Interviewer: What surface does this nanobody cover on its target, a thioredoxin family protein from Microbacteriaceae?

The target sequence is: MKLLFFASSFCEPCIQTRAVLDQASTLVPALTIAELDAVSHEAEAERAGIRSTPTVIVLDQDDAEVFRAEGVPTLNQVLVALAKAV

The starting nanobody is: QVQLVESGGGSVQAGGSLRLSCAASGNTSSLYEMGWFRQGPGKEREGVASIFTDFGIPYYTDSVKGRFTISQDNAKNTIYLQMNSLKPEDTAMYFCAGSSSGLLREGEEEQFDYWGRGTQVTVSS

This is the structural model for those sequences.
Amino acid sequence: MKLLFFASSFCEPCIQTRAVLDQASTLVPALTIAELDAVSHEAEAERAGIRSTPTVIVLDQDDAEVFRAEGVPTLNQVLVALAKAV
Amino acid sequence: QVQLVESGGGSVQAGGSLRLSCAASGNTSSLYEMGWFRQGPGKEREGVASIFTDFGIPYYTDSVKGRFTISQDNAKNTIYLQMNSLKPEDTAMYFCAGSSSGLLREGEEEQFDYWGRGTQVTVSS
């Protein structure tokens, strides 16, 4: 299971989101999270249609997007999305 | 355990090219990030380039963007660093590093659990 986390420097909501994702990773051992700085990864951010940070995207086994949150997601939202991603 | 073995280092004149390889062996299925660090004379070790192996997303430090390219083989057990337009300031011991952490953050040396012995790159003027 793969999750993209787009973040930026000096971003208080990104700190909150990172804490949620750290919790999700302890609960779901097969979860891989790539944290991408949206400025340093401008091409990836444009390709993903990132409009703000934080943005969290969950991918299924075929790399298809099954969930997106703009802003700070709840742990429950993340866990439900991971279940859909199988 | 994972073992990392670098190759491809050597001496080259400024403007030249070198290609580094790093082969991983052992329990490599849990390597989620691999990359290159370097340490020049009198300098601290710094990140050069890395790749999130399952995502295929590369990262480069600013001083090498446009000159260096990181890539991986299909099995994701070997990474390469193509170094073009080399400068004397690129002279350093180059280390391959690997991380088994599923929480991938760019350029953080602390994330890397496995380290190679290093290969010397020397660029003369």
């Amino acid at each position: 299971m793969k999750l993209l986390f787009f973040a930026s420097s000096f971003c208080e909501p990104c700190i909150q989101t990172r804490a949620v994702l750290d919790q999700a990773s302890t609960l779901v051992p097969a979860l891989t999270i790539a944290e991408l700085d949206a400025v340093s990864h401008e091409a990836e951010a444009e390709r993903a249609g990132i409009r703000s940070t934080p943005t969290v995207i969950v991918l299924d086994q075929d790399d298809a997007e099954v969930f997106r949150a703009e802003g700070v997601p709840t742990l429950n939202q993340v866990l439900v999305a991971l279940a859909k991603a199988v | 355990q994972v073992q990392l073995v670098e190759s491809g280092g050597g001496s080259v004149q400024a403007g030249g090219s070198l290609r580094l390889s790093c082969a991983a062996s052992g329990n490599t299925s849990s390597l989620y990030e691999m990359g290159w660090f370097r340490q020049g004379p009198g300098k601290e070790r710094e990140g050069v380039a890395s790749i999130f192996t399952d995502f295929g997303i590369p990262y480069y430090t600013d001083s090498v963007k446009g000159r260096f390219t990181i890539s991986q083989d299909n099995a994701k057990n070997t990474i390469y660093l193509q170094m073009n337009s080399l400068k004397p300031e690129d002279t350093a011991m180059y280390f391959c590093a690997g991380s088994s952490s599923g929480l991938l953050r760019e350029g953080e040396e602390e994330q890397f659990d496995y380290w190679g012995r290093g290969t010397q790159v020397t660029v003369s003027s």

Designer: It covers an exposed edge of the target's beta sheet, with flanking helices and loops. The nanobody's CDR3 loop runs along the strand carrying target Ile33 and Glu35, while CDR2 lies over the neighbouring side chains. Numbering is sequential along each chain, rather than by an antibody scheme. All structures and binding effects here are model predictions, and none is an experimental finding.

Interviewer: Does the first step, Phe55Glu in CDR2, tend to improve or spoil binding?

Designer: It is predicted to spoil it badly. The binder's phenylalanine rests against target Lys2, Leu3, Leu4, Thr32 and Ala34, a largely nonpolar patch on the sheet. With glutamate, the binder cannot be placed reliably. A carboxylate is costly to strip of water and probably makes a poor cover for this patch, even with a lysine nearby.

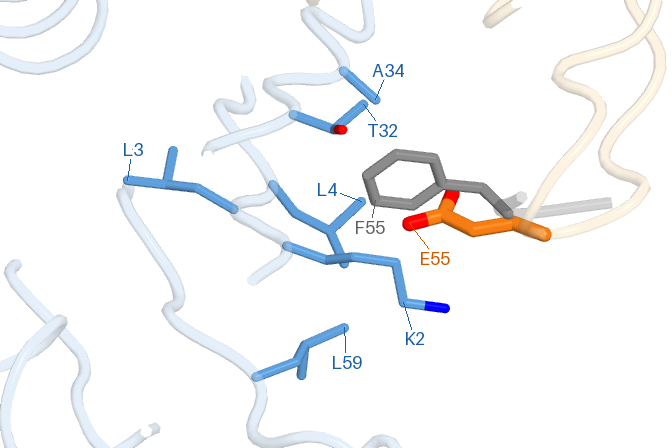
Phe55Glu is laid onto the earlier pose near target Lys2, Leu4 and Ala34, with the old side chain gray, the new one orange and target residues blue. Only one of the repeated predictions is pictured each time, with dashes for its possible hydrogen bonds; the text counts only contacts that most of the models share.

Interviewer: Is the interaction likely to be reinforced by Phe55Asp with Pro58Gly?

Designer: No, it is predicted to be severely undermined, and the pose is again uncertain. Aspartate also replaces the ring with a charge, while glycine may loosen CDR2 where proline only grazes target His41 and Glu44. Their effects cannot be separated, so the starting nanobody remains the working design.

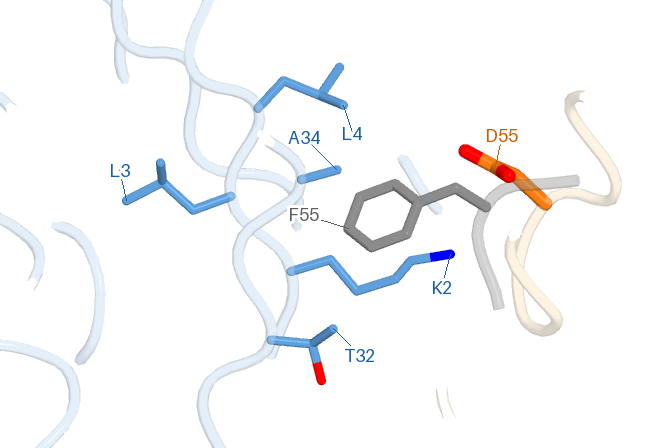
Phe55Asp is laid onto the earlier pose beside target Lys2, Leu3, Leu4, Thr32 and Ala34.

Interviewer: Claim: Leu103Trp, in CDR3, makes a better binder. Agree or disagree?

Designer: Agree, it is predicted to bind better. Leucine touches target Ser25 and Ile33. Tryptophan keeps Ile33, reaches Phe5, Arg18, Leu21 and Asp22, and hydrogen-bonds to Glu35, although binder Arg105 stops leaning on Arg18. The broad indole seems to fill the groove between helix and sheet while offering its NH to the acid. This becomes the working design.

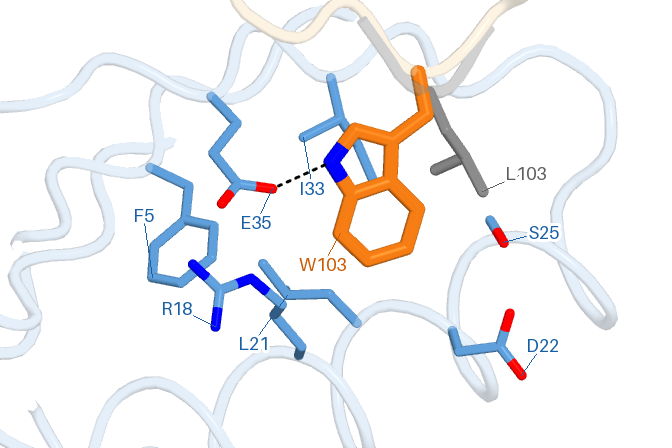
Leu103Trp is shown among target Phe5, Arg18, Leu21, Asp22, Ile33 and Glu35.

Interviewer: Does Glu106Met tend to help or harm?

Designer: It harms predicted binding. This CDR3 glutamate hydrogen-bonds to target His41 and the backbone of Asp37, whereas methionine merely lies against His41. A long, greasy side chain may be a poor match for this polar loop, and the substitution is dropped.

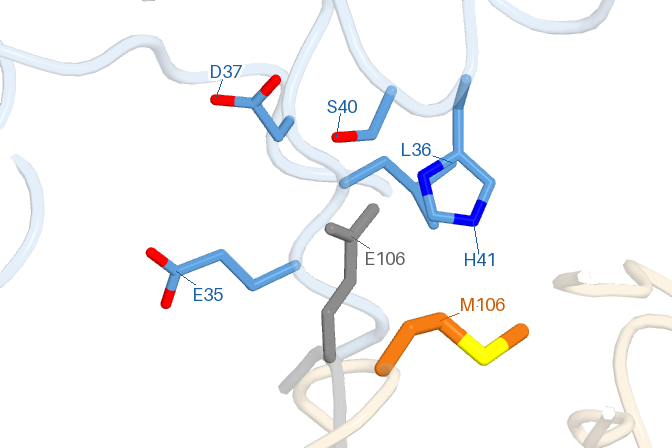
Glu106Met is shown near target Asp37, Ser40 and His41.

Interviewer: Is Pro58Ala likely to reinforce the interaction?

Designer: No, it is likely left as is. Both residues only brush target His41 and Glu44, so the proline ring seems to offer little there. The working design keeps proline.

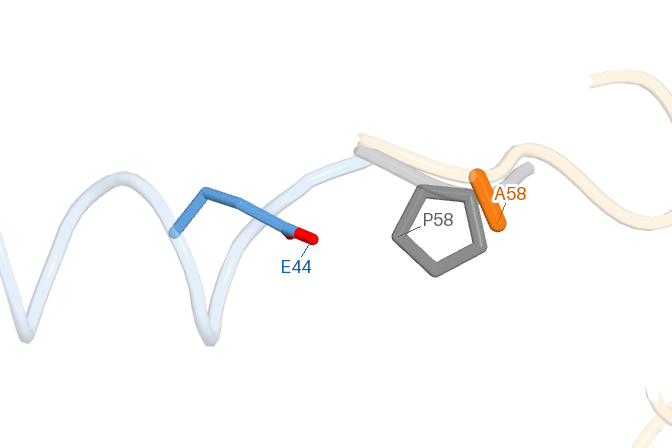
Pro58Ala is shown with target Glu44.

Interviewer: Claim: Gly102Lys binds better than the working design. Do you agree?

Designer: Agree, the model favors it. Glycine pairs its backbone with that of target Ile33. Lysine preserves this and adds a hydrogen bond to the backbone of Pro29, in the loop before the strand. Its flexible chain and terminal amine plausibly suit an exposed carbonyl. Lys102 is carried forward.

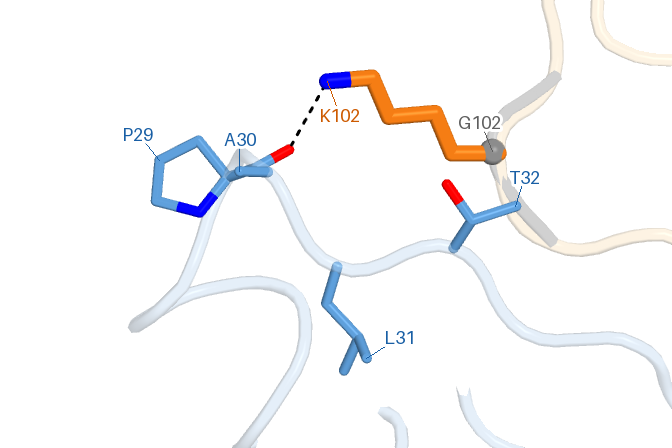
Gly102Lys is shown beside target Pro29, Ala30, Leu31 and Thr32.

Interviewer: Do Trp103Ile and Arg105Gln together improve or spoil binding?

Designer: They are predicted to spoil it greatly. Isoleucine touches target Asp22, Ser25 and Ile33, but gives up Phe5, Arg18, Leu21 and the hydrogen bond to Glu35. Glutamine holds Glu35 with a neutral hydrogen bond where arginine forms a salt bridge. Either loss could matter, and neither substitution is kept.

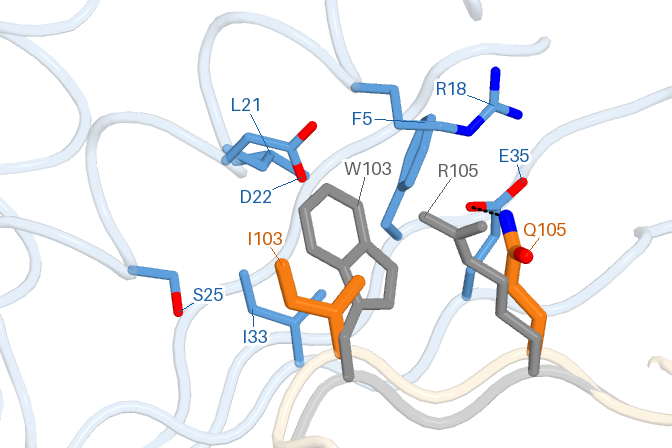
Trp103Ile and Arg105Gln are shown with target Phe5, Arg18, Leu21, Asp22, Ile33 and Glu35.

Interviewer: Would Ser100Thr with Glu106Ala reinforce the interaction?

Designer: Yes, it is likely reinforced. Neither serine nor threonine at binder position 100 touches the target consistently. Alanine gives up the hydrogen bond to target His41, scarcely reaching it, but removes a negative charge close to Asp37. Relieving that repulsion may help, though methionine also removes the charge and fares worse, so size may matter too. Neither substitution can be credited alone, and both enter the working design.

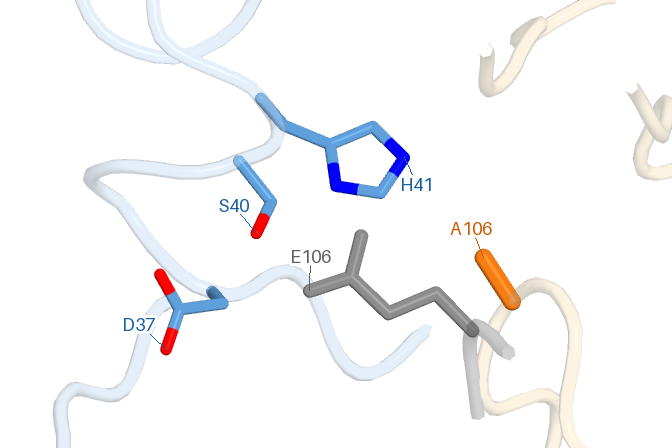
Glu106Ala is shown near target Asp37, Ser40 and His41.

Interviewer: Claim: Asp54Trp, in CDR2, gives a better binder. Agree or disagree?

Designer: Disagree; it is predicted to bind worse. The backbone hydrogen bond to target Lys2 survives, but the indole gains no contact, and binder Phe55 loses touch with target Leu3. The added bulk may unsettle its neighbour, so aspartate stays.

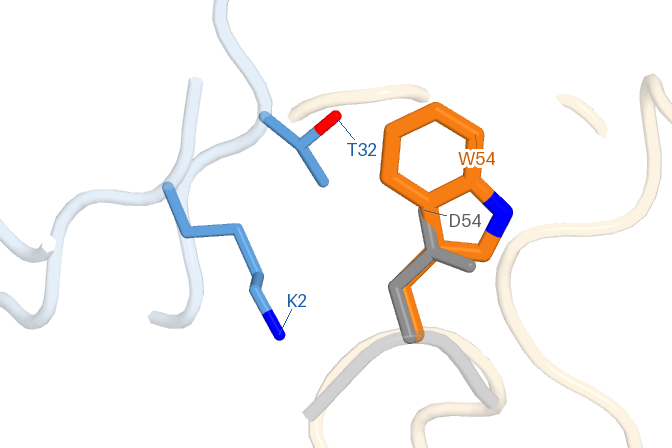
Asp54Trp is shown beside target Lys2 and Thr32.

Interviewer: And does Asp54Trp combined with Phe55Leu improve or spoil things?

Designer: It spoils predicted binding by a wide margin. Tryptophan now lies over target Lys2, Leu4, Thr32 and Ala34, and the backbone bond to Lys2 is gone. Leucine keeps only Leu4 from the phenylalanine's patch. The drop exceeds that of Asp54Trp alone, suggesting that a ring next door cannot stand in for Phe55. The pair is discarded.

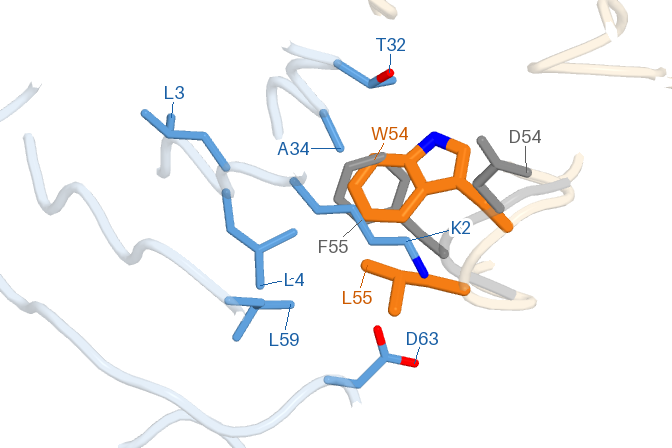
Phe55Leu and Asp54Trp are shown with target Lys2, Leu3, Leu4, Thr32 and Ala34.

Interviewer: Is Tyr59Asn, also in CDR2, likely to strengthen the interaction?

Designer: No, it is expected to stay about the same. Tyrosine rests against target His41, and asparagine hydrogen-bonds to it instead. Histidine can accommodate either kind of partner, so the trade looks even. Tyrosine is retained.

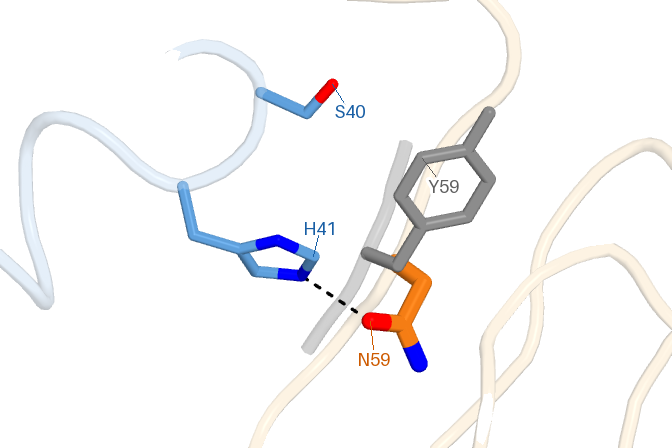
Tyr59Asn is shown near target Ser40 and His41.

Interviewer: Claim: Tyr59Lys is the better binder. Agree?

Designer: Disagree; the model has it binding worse. Lysine still touches target His41, but with neither tyrosine's flat ring nor asparagine's hydrogen bond, which may explain the loss.

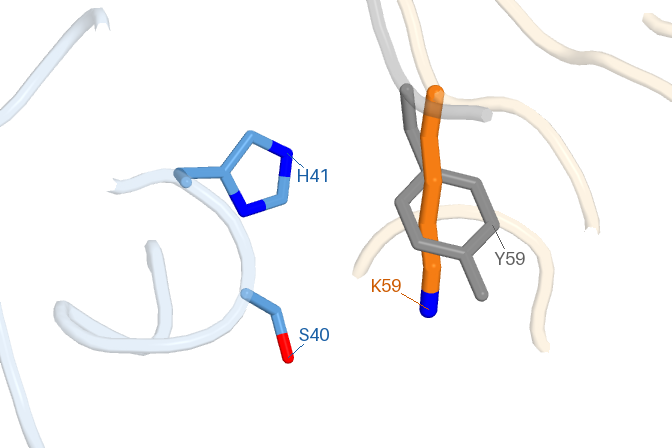
Tyr59Lys is shown near target Ser40 and His41.

Interviewer: Does Tyr59Leu tend to improve or spoil binding?

Designer: It is predicted to spoil it. Leucine also meets target His41, so contact alone does not distinguish these variants. My inference is that the histidine prefers an aromatic face or a hydrogen bond to an aliphatic chain. Tyr59 stays.

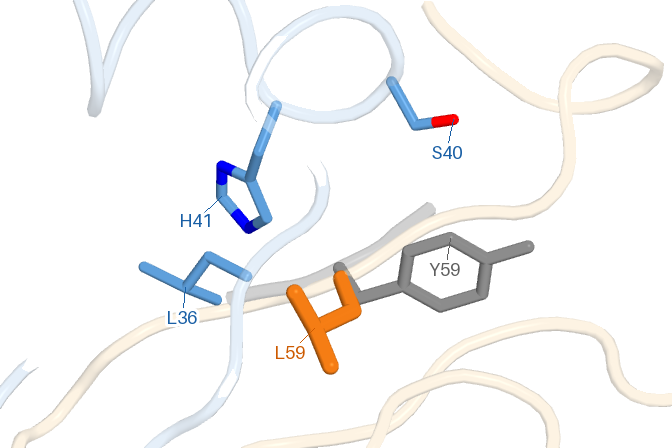
Tyr59Leu is shown with target Leu36, Ser40 and His41.

Interviewer: Is the interaction likely to be reinforced by Phe52His with Lys102Tyr?

Designer: No, it is likely to be heavily undermined. In CDR2, phenylalanine covers target Ala34 and Leu36, while the smaller, more polar histidine reaches only Ala34. Tyrosine keeps the backbone pairing with Ile33, but exchanges the Pro29 hydrogen bond for contact with Ser25. Each loop loses something, so the blame cannot be assigned, and neither substitution is adopted.

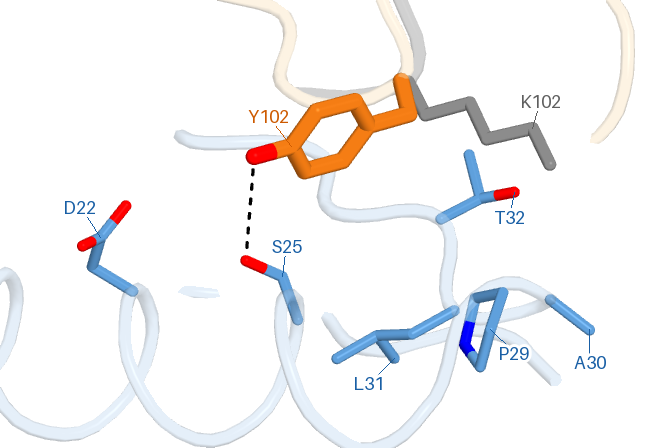
Lys102Tyr is shown near target Asp22, Ser25, Pro29 and Thr32.

Interviewer: Claim: Leu104Thr, in CDR3, improves on the working design. Agree or disagree?

Designer: Disagree; it is predicted to bind far worse. The backbone bonds to target Ile33 and Glu35 persist, while binder Phe55 loses target Thr32 and picks up target Leu59. These contacts do not explain so large a drop. Perhaps leucine supports the arrangement of the loops in a way that a smaller, polar threonine cannot. Leucine remains.

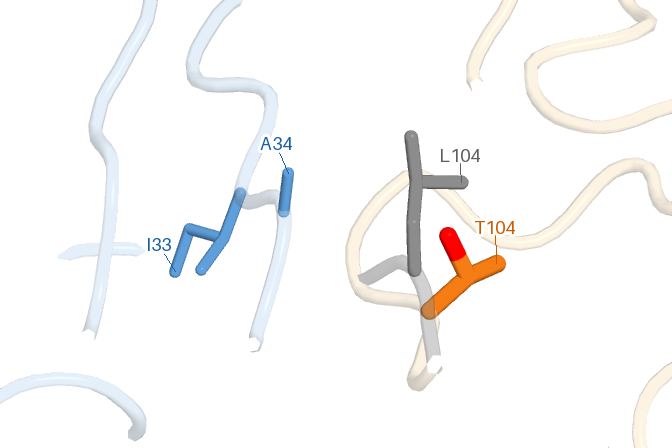
Leu104Thr is shown beside target Ile33 and Ala34.

Interviewer: Does Pro58Val help or hurt?

Designer: It seems to do neither in the predictions. Proline only skims target His41 and Glu44, and valine adds a hydrogen bond from its backbone to His41. At the rim of the interface, that bond may do little more than replace one to water. Proline stays.

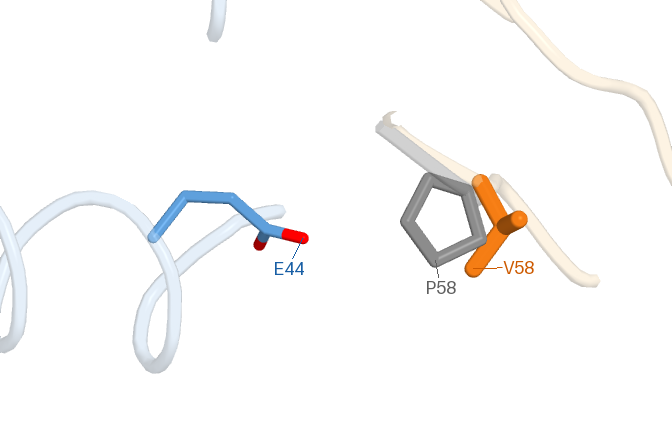
Pro58Val is shown with target Glu44.

Interviewer: Is Trp103Ile on its own likely to reinforce the interaction?

Designer: No, it is likely undermined. Isoleucine reaches just target Ser25 and Ile33, losing tryptophan's wider coverage and its bond to Glu35, so tryptophan is kept. The drop is smaller than when Arg105Gln accompanies it. That hints at a role for the arginine's salt bridge, although the working design differs between those steps.

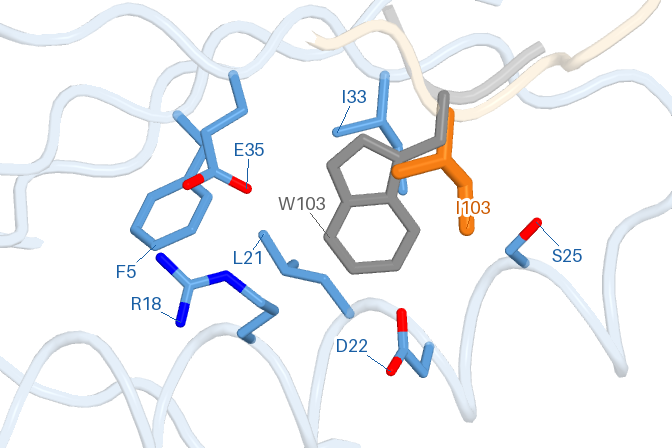
Trp103Ile is shown among target Phe5, Arg18, Leu21, Ser25, Ile33 and Glu35.

Interviewer: Claim: Lys102Trp makes a better binder. Agree or disagree?

Designer: Disagree; it is expected to bind worse. Like tyrosine, tryptophan keeps the backbone pairing with target Ile33 and touches Ser25, but lacks the bond to Pro29. Binder Phe55 also loses target Leu3. Reaching that loop backbone appears to be worth more than added bulk, so lysine stays.

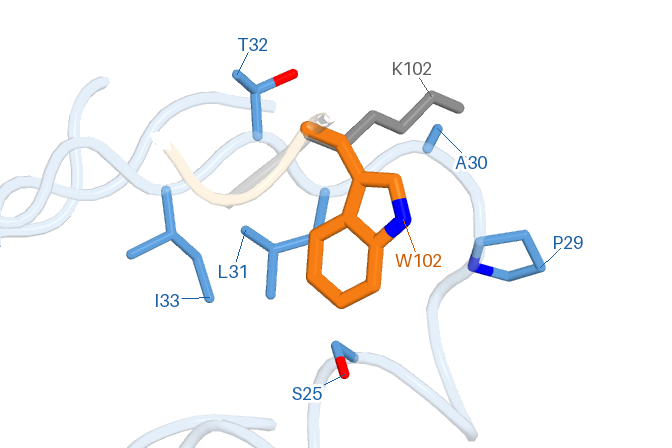
Lys102Trp is shown near target Ser25, Pro29, Thr32 and Ile33.

Interviewer: Which design comes out best overall?

Designer: The one carrying Ser100Thr, Gly102Lys, Leu103Trp and Glu106Ala, all in CDR3. It is predicted to bind far better than the starting nanobody, with a confidently modelled interface.

Its sequence is: QVQLVESGGGSVQAGGSLRLSCAASGNTSSLYEMGWFRQGPGKEREGVASIFTDFGIPYYTDSVKGRFTISQDNAKNTIYLQMNSLKPEDTAMYFCAGSTSKWLRAGEEEQFDYWGRGTQVTVSS

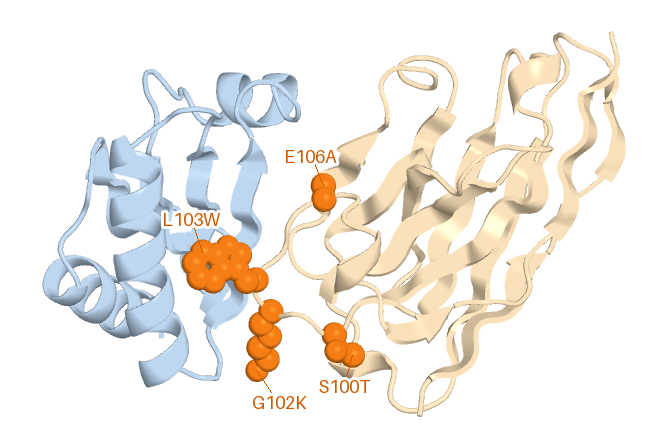
The final complex is shown with the target pale blue, the binder pale orange and the side chains that differ from the start as orange spheres.

Interviewer: So what does this target want from a binder?

Designer: The predictions favor backbone pairing along target Ile33 and Glu35 through binder positions 102 and 104, with large hydrophobic side chains on either side. Trp103 fills the groove beside the helix and bonds to Glu35, while Phe55 covers the patch around target Leu4 and Ala34. Leucine is preferred to threonine at 104, and lysine at 102 reaches the target's Pro29 backbone. Phe52 over target Leu36 and Arg105 against Glu35 look worth keeping, though each changes only alongside another substitution.

At the rim, binder position 58 tolerates alanine or valine, and 59 does best with tyrosine or asparagine facing target His41. Alanine at 106 is favored in company with Thr100. The predictions argue against acids or leucine at 55, smaller aliphatic side chains at 103, bulky rings at 54 or 102, lysine or leucine at 59, and methionine at 106.